# Reshaping a Minibinder for a RinA-Family Regulator

The target is a phage transcriptional regulator of the RinA family (the sequence may be one domain of it).

Target sequence: MNWKREAIDKLKNYEAHQKALETIPQEIRRLEIGYTSIRSATTDSTPISGGGSTREDAMLSNIIHRDELERRLQESKLWVGVVDAALGVLDDEERLVLDRFYIHQAKGAARELCERLNVEQSTIYRKRDSALRHFTLALYGVTETE

Starting design, a 77-residue minibinder: SERLRKIYELARRKAKENGLKANVMRPDGYVDAYYISPLGDDTFVHLFDDESDEEIDRALDEFIAAVKRILEEEAAQ

Backbone model:
Amino acid sequence: MNWKREAIDKLKNYEAHQKALETIPQEIRRLEIGYTSIRSATTDSTPISGGGSTREDAMLSNIIHRDELERRLQESKLWVGVVDAALGVLDDEERLVLDRFYIHQAKGAARELCERLNVEQSTIYRKRDSALRHFTLALYGVTETE
Amino acid sequence: SERLRKIYELARRKAKENGLKANVMRPDGYVDAYYISPLGDDTFVHLFDDESDEEIDRALDEFIAAVKRILEEEAAQ
Repeated sequence: MNWKREAIDKLKNYEAHQKALETIPQEIRRLEIGYTSIRSATTDSTPISGGGSTREDAMLSNIIHRDELERRLQESKLWVGVVDAALGVLDDEERLVLDRFYIHQAKGAARELCERLNVEQSTIYRKRDSALRHFTLALYGVTETE
Repeated sequence: SERLRKIYELARRKAKENGLKANVMRPDGYVDAYYISPLGDDTFVHLFDDESDEEIDRALDEFIAAVKRILEEEAAQ
């Protein structure tokens, strides 16, 4: 297990989990509305064709899908929460460096940071390593020392 | 660690074999290879000791390809 690799994975997936906090509740609400419609269907509903495709199967499938989305939502909440807490320990420069290298990774990030911080290329890569070490310690309480 | 040293030497060897002037470093706990062009384009790769040999080889080959693409694009300007 490499603690810095795990920390980088947390940063690289941070925005995806933030988006999930917005989108998963909407899908859960859609399924809740769909469940009510299935349950409220009249008694003259005919069986849906296909293996096991009954109203009862559709209701069960809906419940299973909502439960899965709830688990994913809780996972995303935890992911965002631990990253936010660890980033909160860092200073503004450290957060900017990690943002440009890992969170909003974009072409030319090193050049942009060199210009903003008025430092040379090798300095920005050392700042990245220092910020990553600080973040990893804040997140896990441990990191590699080699 | 011995694994990280082996990864470091592999990255340096692959860069030399491809005639590339890339920087290979050993920060704490990983190997980092990066290239920054005179025109400010850049690329990098992290290599970790808990990755398989296949994953490391693939990541290095992708990094080398990215450096070659930068060089080709800038030579065409």

No laboratory affinity measurements support what follows; the structures and the binding outcomes alike are computed predictions.

## 1. D42E

The starting design is the first incumbent, the best design so far. Swap in D42E and it is predicted to end up a weaker binder. Asp42, on the binder's third strand, hydrogen-bonds to the target's Tyr125. Glu42 keeps that bond and adds others to the backbone of the target's Gly108, Ala109 and Ala110, while neighbouring Asp41 loses its packing on the target's Lys107. The contacts don't explain the drop, though the longer side chain may fit less comfortably. The incumbent stays.

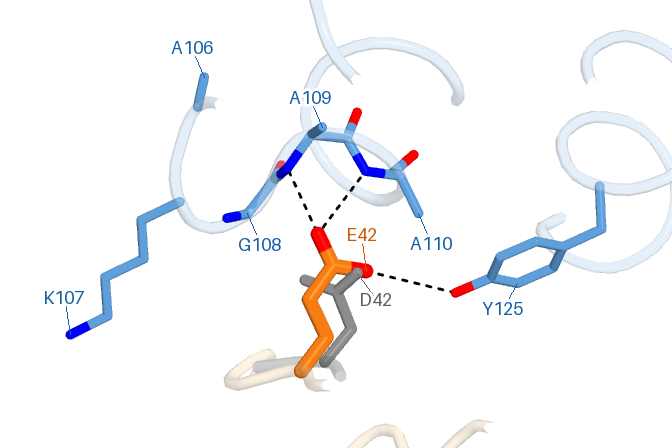
D42E, with the old side chain in gray, the new one in orange and target residues, including Gly108, Ala110 and Tyr125, in blue. Here and below, any dashes link polar atoms that lie close in one sampled model; only those that persist from model to model count as bonds in the text.

## 2. D32H

In the D32H variant, the bond with the target is predicted to be weaker than in the incumbent. Asp32, on the binder's second strand, forms a salt bridge with the target's Arg128. His32 manages only a hydrogen bond to it. Elsewhere, the binder's Met25 gains packing on the target's Tyr125, and Asp42 loses its hydrogen bond there. A likely reason is charge: aspartate's negative charge suits a positive arginine better than histidine does. The incumbent stays.

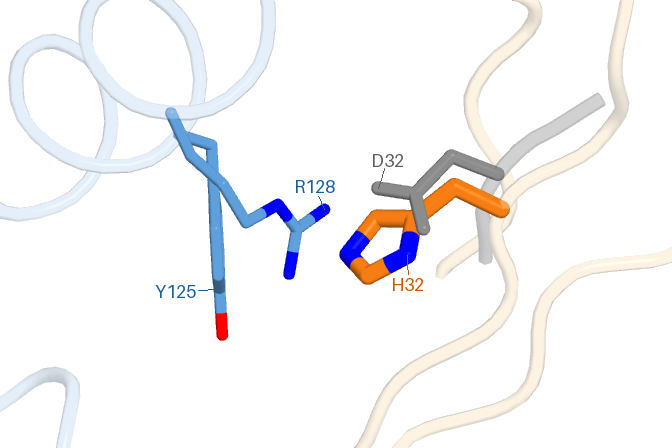
D32H beside the target's Tyr125 and Arg128.

## 3. H46D

As a variant of the incumbent, H46D is predicted to be a much weaker binder of the target. His46, on the binder's third strand, packs against the target's Ile8 and Tyr102 and hydrogen-bonds to Tyr102. With Asp46 the model settles on no reliable placement, so its new contacts are unknown. Aspartate is polar but has no ring to lay against these neighbours, which probably matters. The incumbent stays.

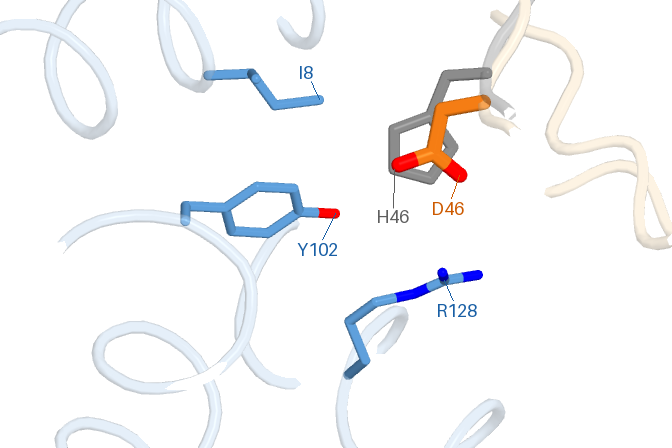
H46D, laid onto the earlier design's pose, near the target's Ile8, Tyr102 and Arg128.

## 4. H46F

The H46F mutant should, by prediction, bind the target far less avidly than the incumbent. The same histidine is replaced, this time by a side chain that keeps an aromatic ring but cannot make the hydrogen bond to the target's Tyr102. Again the model finds no dependable pose. Taken with H46D, this suggests that the site wants both features of histidine, the ring and the polarity. The incumbent stays.

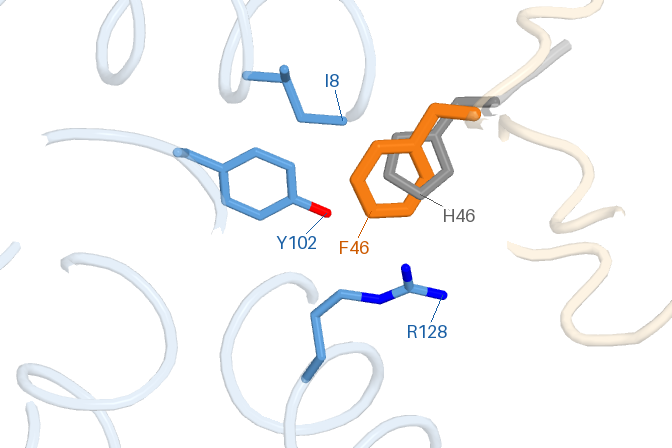
H46F, laid onto the earlier design's pose, near the target's Ile8, Tyr102 and Arg128.

## 5. G29P

Swap in G29P and the binder is predicted to end up far weaker. Gly29 sits in the loop between the first two strands, where its backbone hydrogen-bonds to the target's Asn2. No trustworthy pose emerges for Pro29, so the fate of that bond is unknown. Proline is much more rigid than glycine, and the loop may no longer be able to take the shape the bond needs. The incumbent stays.

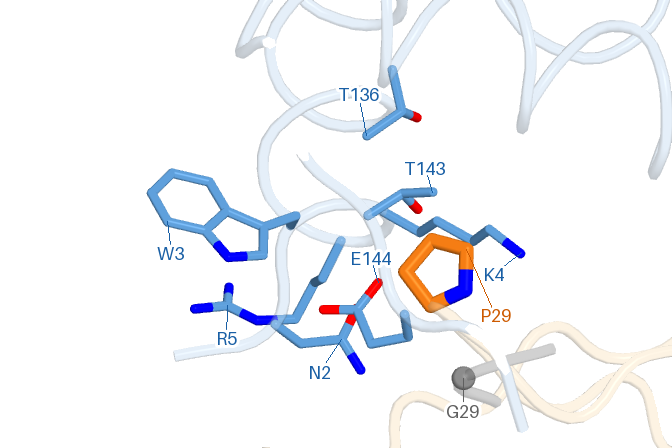
G29P, laid onto the earlier design's pose, near the target's Asn2, Lys4 and Glu144.

## 6. R69F

In the R69F variant, the bond with the target is predicted to be much weaker than in the incumbent. Arg69 lies on the binder's second helix and has no steady contact with the target, so there is no interface role to lose. The model cannot place the Phe69 variant with confidence either. The contacts leave this result unexplained; it shows only that a residue away from the interface can still matter to the prediction. The incumbent stays.

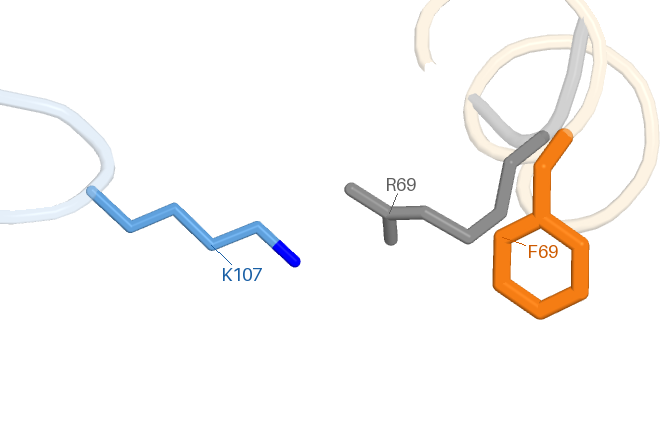
R69F, laid onto the earlier design's pose, with the target's Lys107 drawn.

## 7. Y30V

As a variant of the incumbent, Y30V is predicted to be a far weaker binder of the target. Tyr30, on the binder's second strand, packs on the target's Lys4 and Leu132 and hydrogen-bonds to its Asp129. For Val30 no convincing pose is found. Valine is smaller, has no ring and cannot hydrogen-bond through its side chain, so it probably cannot fill tyrosine's double role. The incumbent stays.

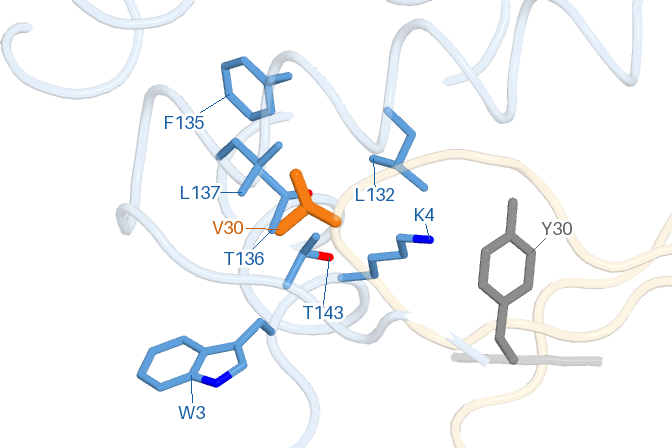
Y30V, laid onto the earlier design's pose, near the target's Lys4, Leu132 and Phe135.

## 8. P27F

The P27F mutant should, by prediction, bind the target far more avidly than the incumbent. Pro27, on the binder's first strand, packs on the target's Asp129 alone. Phe27 covers both Arg126 and Asp129. Around it, the binder's Met25 now packs on Arg126, Tyr30 on Asp129 and Ile36 on Ala110, though Asp42 gives up its hydrogen bond to Tyr125. The large aromatic ring probably offers more surface to the target. P27F is carried forward as the new incumbent.

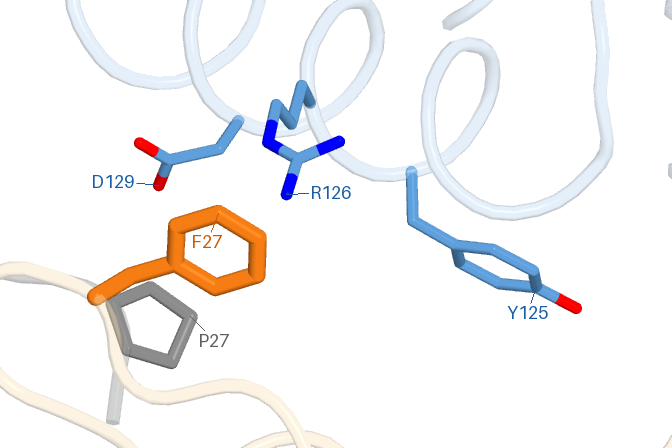
P27F beside the target's Tyr125, Arg126 and Asp129.

## 9. F44L

Swap F44L into the new incumbent and the binder is predicted to end up binding just as before. Phe44, on the binder's third strand, packs on the target's Phe101 and Arg128. Leu44 keeps Phe101 but trades Arg128 for Tyr125. The binder's Tyr30 gains a hydrogen bond to Arg128, while Asp42 loses one to the backbone of Ala110. The aromatic ring seems dispensable here. The incumbent stays.

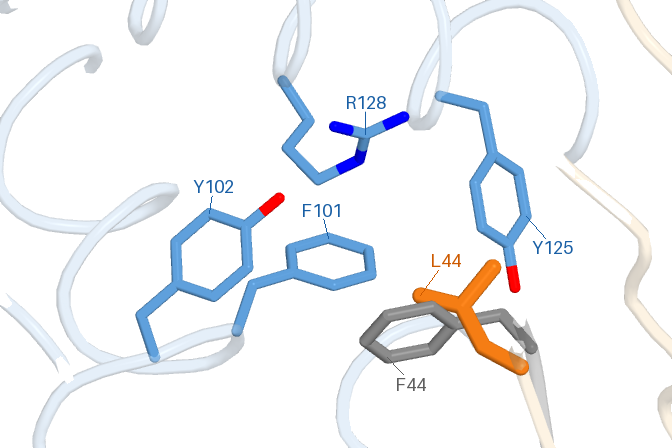
F44L beside the target's Phe101, Tyr102, Tyr125 and Arg128.

## 10. F27I

In the F27I variant, the bond with the target is predicted to be weaker than in the incumbent. Ile27 still packs on the target's Asp129 but no longer reaches Arg126. Three supporting contacts go too: the binder's Met25 on Arg126, Tyr30 on Asp129 and Ile36 on Ala110. Isoleucine is hydrophobic but smaller than phenylalanine and has no ring, so size, aromaticity or both probably count at this position. The incumbent stays.

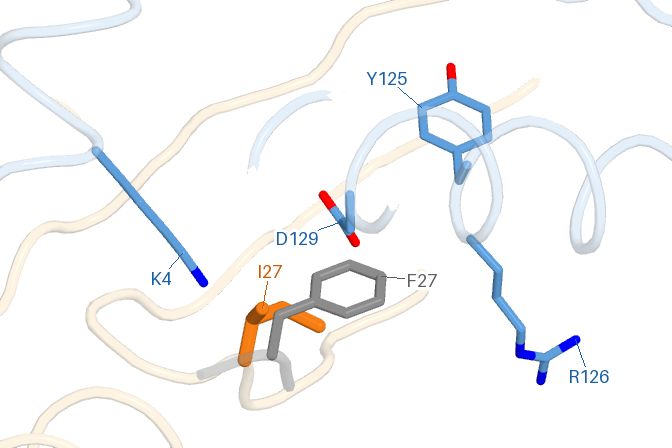
F27I beside the target's Tyr125, Arg126 and Asp129.

## 11. I36Y

As a variant of the incumbent, I36Y is predicted to be an equally effective binder of the target. Ile36, on the binder's second strand, packs on the target's Ala110, Gln121 and Tyr125. Tyr36 keeps the first two and exchanges Tyr125 for Arg111. Asp42 loses hydrogen bonds to the backbone of Gly108 and Ala110, and His46 loses its packing on Ile8. The new contact may offset these losses. The incumbent stays.

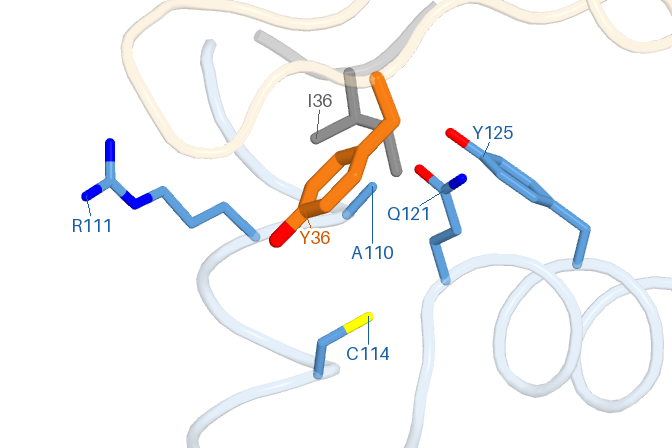
I36Y beside the target's Ala110, Arg111, Gln121 and Tyr125.

## 12. D41N

The D41N mutant should, by prediction, bind the target just as the incumbent does. Asp41, on the binder's third strand, packs on the target's Lys107 and forms a salt bridge with it. Asn41, which carries no charge, makes no lasting contact with the target, and the binder's His46 loses its packing on Ile8. Since so little changes in the prediction, this salt bridge probably contributes little. The incumbent stays.

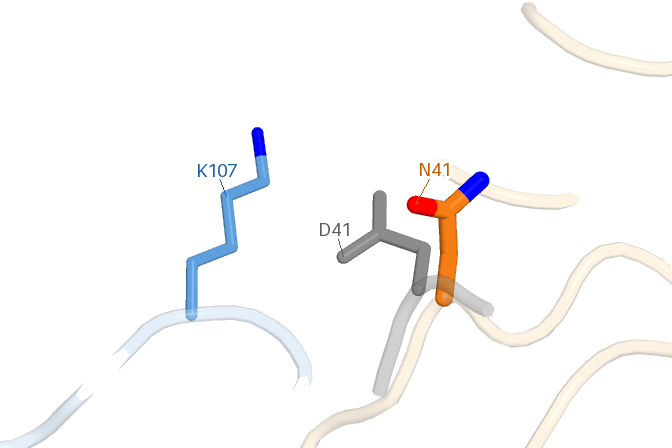
D41N beside the target's Lys107.

## 13. F48Q

Swap in F48Q and the binder is predicted to end up much weaker. Phe48, on the binder's third strand, packs on the target's Asn2, Arg5 and Ile8. Gln48 hydrogen-bonds to Asn2 and still packs on Arg5, but it leaves Ile8 uncovered. Further off, the binder's Tyr30 loses packing on Asp129, Ile36 loses Tyr125 and Asp50 loses its hydrogen bond to the backbone of Asn2; Phe44 gains packing on Tyr125. A polar side chain is probably a poor partner for hydrophobic Ile8. The incumbent stays.

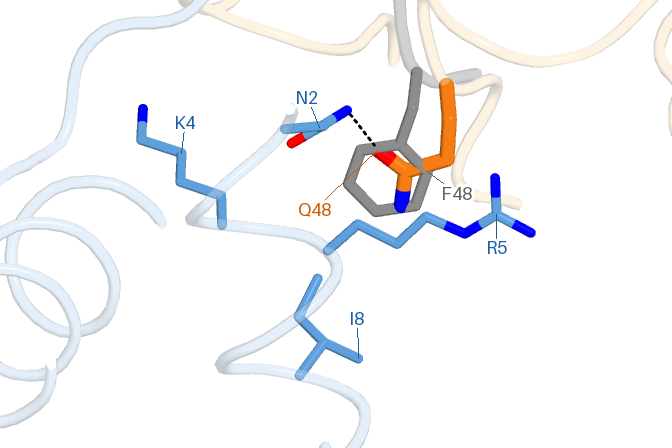
F48Q beside the target's Asn2, Lys4, Arg5 and Ile8.

## 14. D28R

In the D28R variant, the bond with the target is predicted to be stronger than in the incumbent. Residue 28 sits in the loop after the binder's first strand, and its backbone hydrogen-bonds to the target's Lys4 before and after the change. Asp28 also lies near Glu144, a clash of like charges. Arg28 instead packs on Glu144, Thr145 and Glu146, although it comes close to the target's positive Arg133, and the binder's Tyr30 loses its packing on Leu132. Removing the negative charge beside Glu144 probably helps. D28R is carried forward, making a new incumbent with both Phe27 and Arg28.

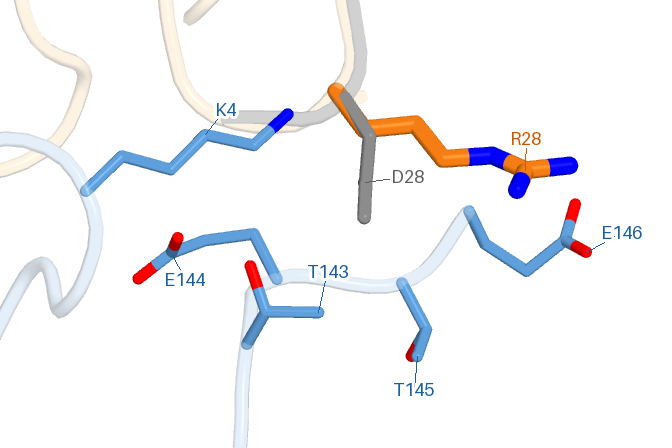
D28R beside the target's Lys4, Glu144, Thr145 and Glu146.

## 15. F44N

As a variant of the incumbent, F44N is predicted to be an equally effective binder of the target. Phe44 packs on the target's Phe101 and Arg128. Asn44 gives up Phe101, packs on Tyr125 and hydrogen-bonds to Arg128. This small polar residue seems as acceptable as leucine was, perhaps because each finds some replacement contact. The incumbent stays.

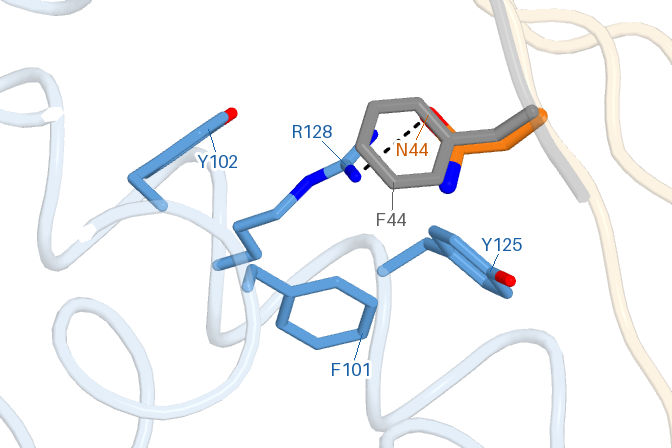
F44N beside the target's Phe101, Tyr102, Tyr125 and Arg128.

## 16. R28G

The R28G mutant should, by prediction, bind the target just as the incumbent does. Gly28 keeps the backbone hydrogen bond to the target's Lys4 but loses all the packing on Glu144, Thr145 and Glu146. The binder's Met25 gains packing on Ser122, and Tyr30 on Leu132. Glycine, like arginine, puts no negative charge near Glu144, which suggests that losing the aspartate matters more than arginine's own contacts. The incumbent stays.

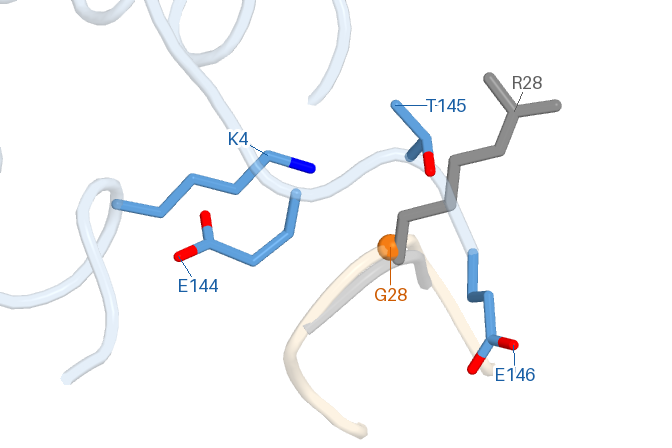
R28G beside the target's Lys4, Glu144, Thr145 and Glu146.

## 17. F44L, with Arg28 in place

Swap in F44L again, now alongside Arg28, and the binder is predicted to end up binding just like the incumbent. Leu44 once more keeps the target's Phe101 and trades Arg128 for Tyr125. The binder's Tyr30 gains a hydrogen bond to Arg128 and packing on Leu132. The position looks as tolerant in this setting as it did before Arg28 arrived. The incumbent stays.

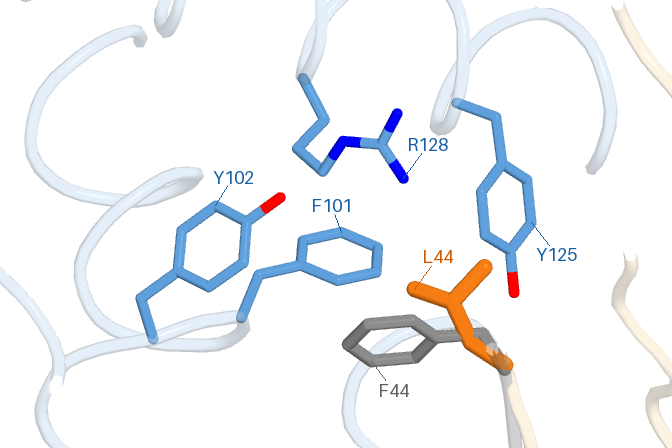
F44L, in the design carrying Arg28, beside the target's Phe101, Tyr102, Tyr125 and Arg128.

## What this target wants from a binder

The best design overall carries P27F and D28R, and is predicted to bind far more strongly than the starting design.

Best design: SERLRKIYELARRKAKENGLKANVMRFRGYVDAYYISPLGDDTFVHLFDDESDEEIDRALDEFIAAVKRILEEEAAQ

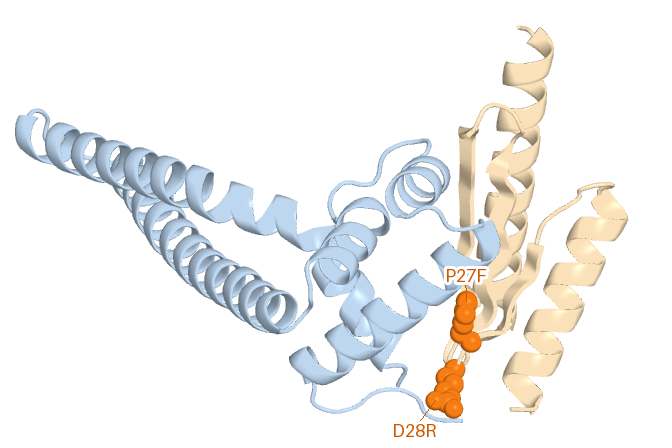
The whole complex, with the target in pale blue, the binder in pale orange and the side chains that differ from the start as orange spheres.

The predictions favor a large aromatic residue at binder position 27, over the target's Arg126 and Asp129: phenylalanine outdoes both proline and isoleucine. Next to it, position 28 should not be negative, because the target's Glu144 is close by; arginine and glycine serve equally well.

Four other contact positions look demanding. Position 30 favors tyrosine, which both packs and hydrogen-bonds, over valine. Position 46 favors histidine, since neither a ring alone nor polarity alone suffices. Position 48 favors phenylalanine against Ile8, and position 32 favors a negative charge facing Arg128. At position 42, aspartate is preferred to glutamate, for reasons the contacts don't show.

Positions 36, 41 and 44 are more forgiving of the changes tried, so they may be places to adjust other properties. Avoid proline at position 29, where the loop's backbone meets Asn2, and treat Arg69 with care even though it does not steadily touch the target. The binder's Tyr34 and Asp50 also make contacts, with Tyr125 and with Asn2 and Arg5 respectively, but neither was varied, so their importance remains open.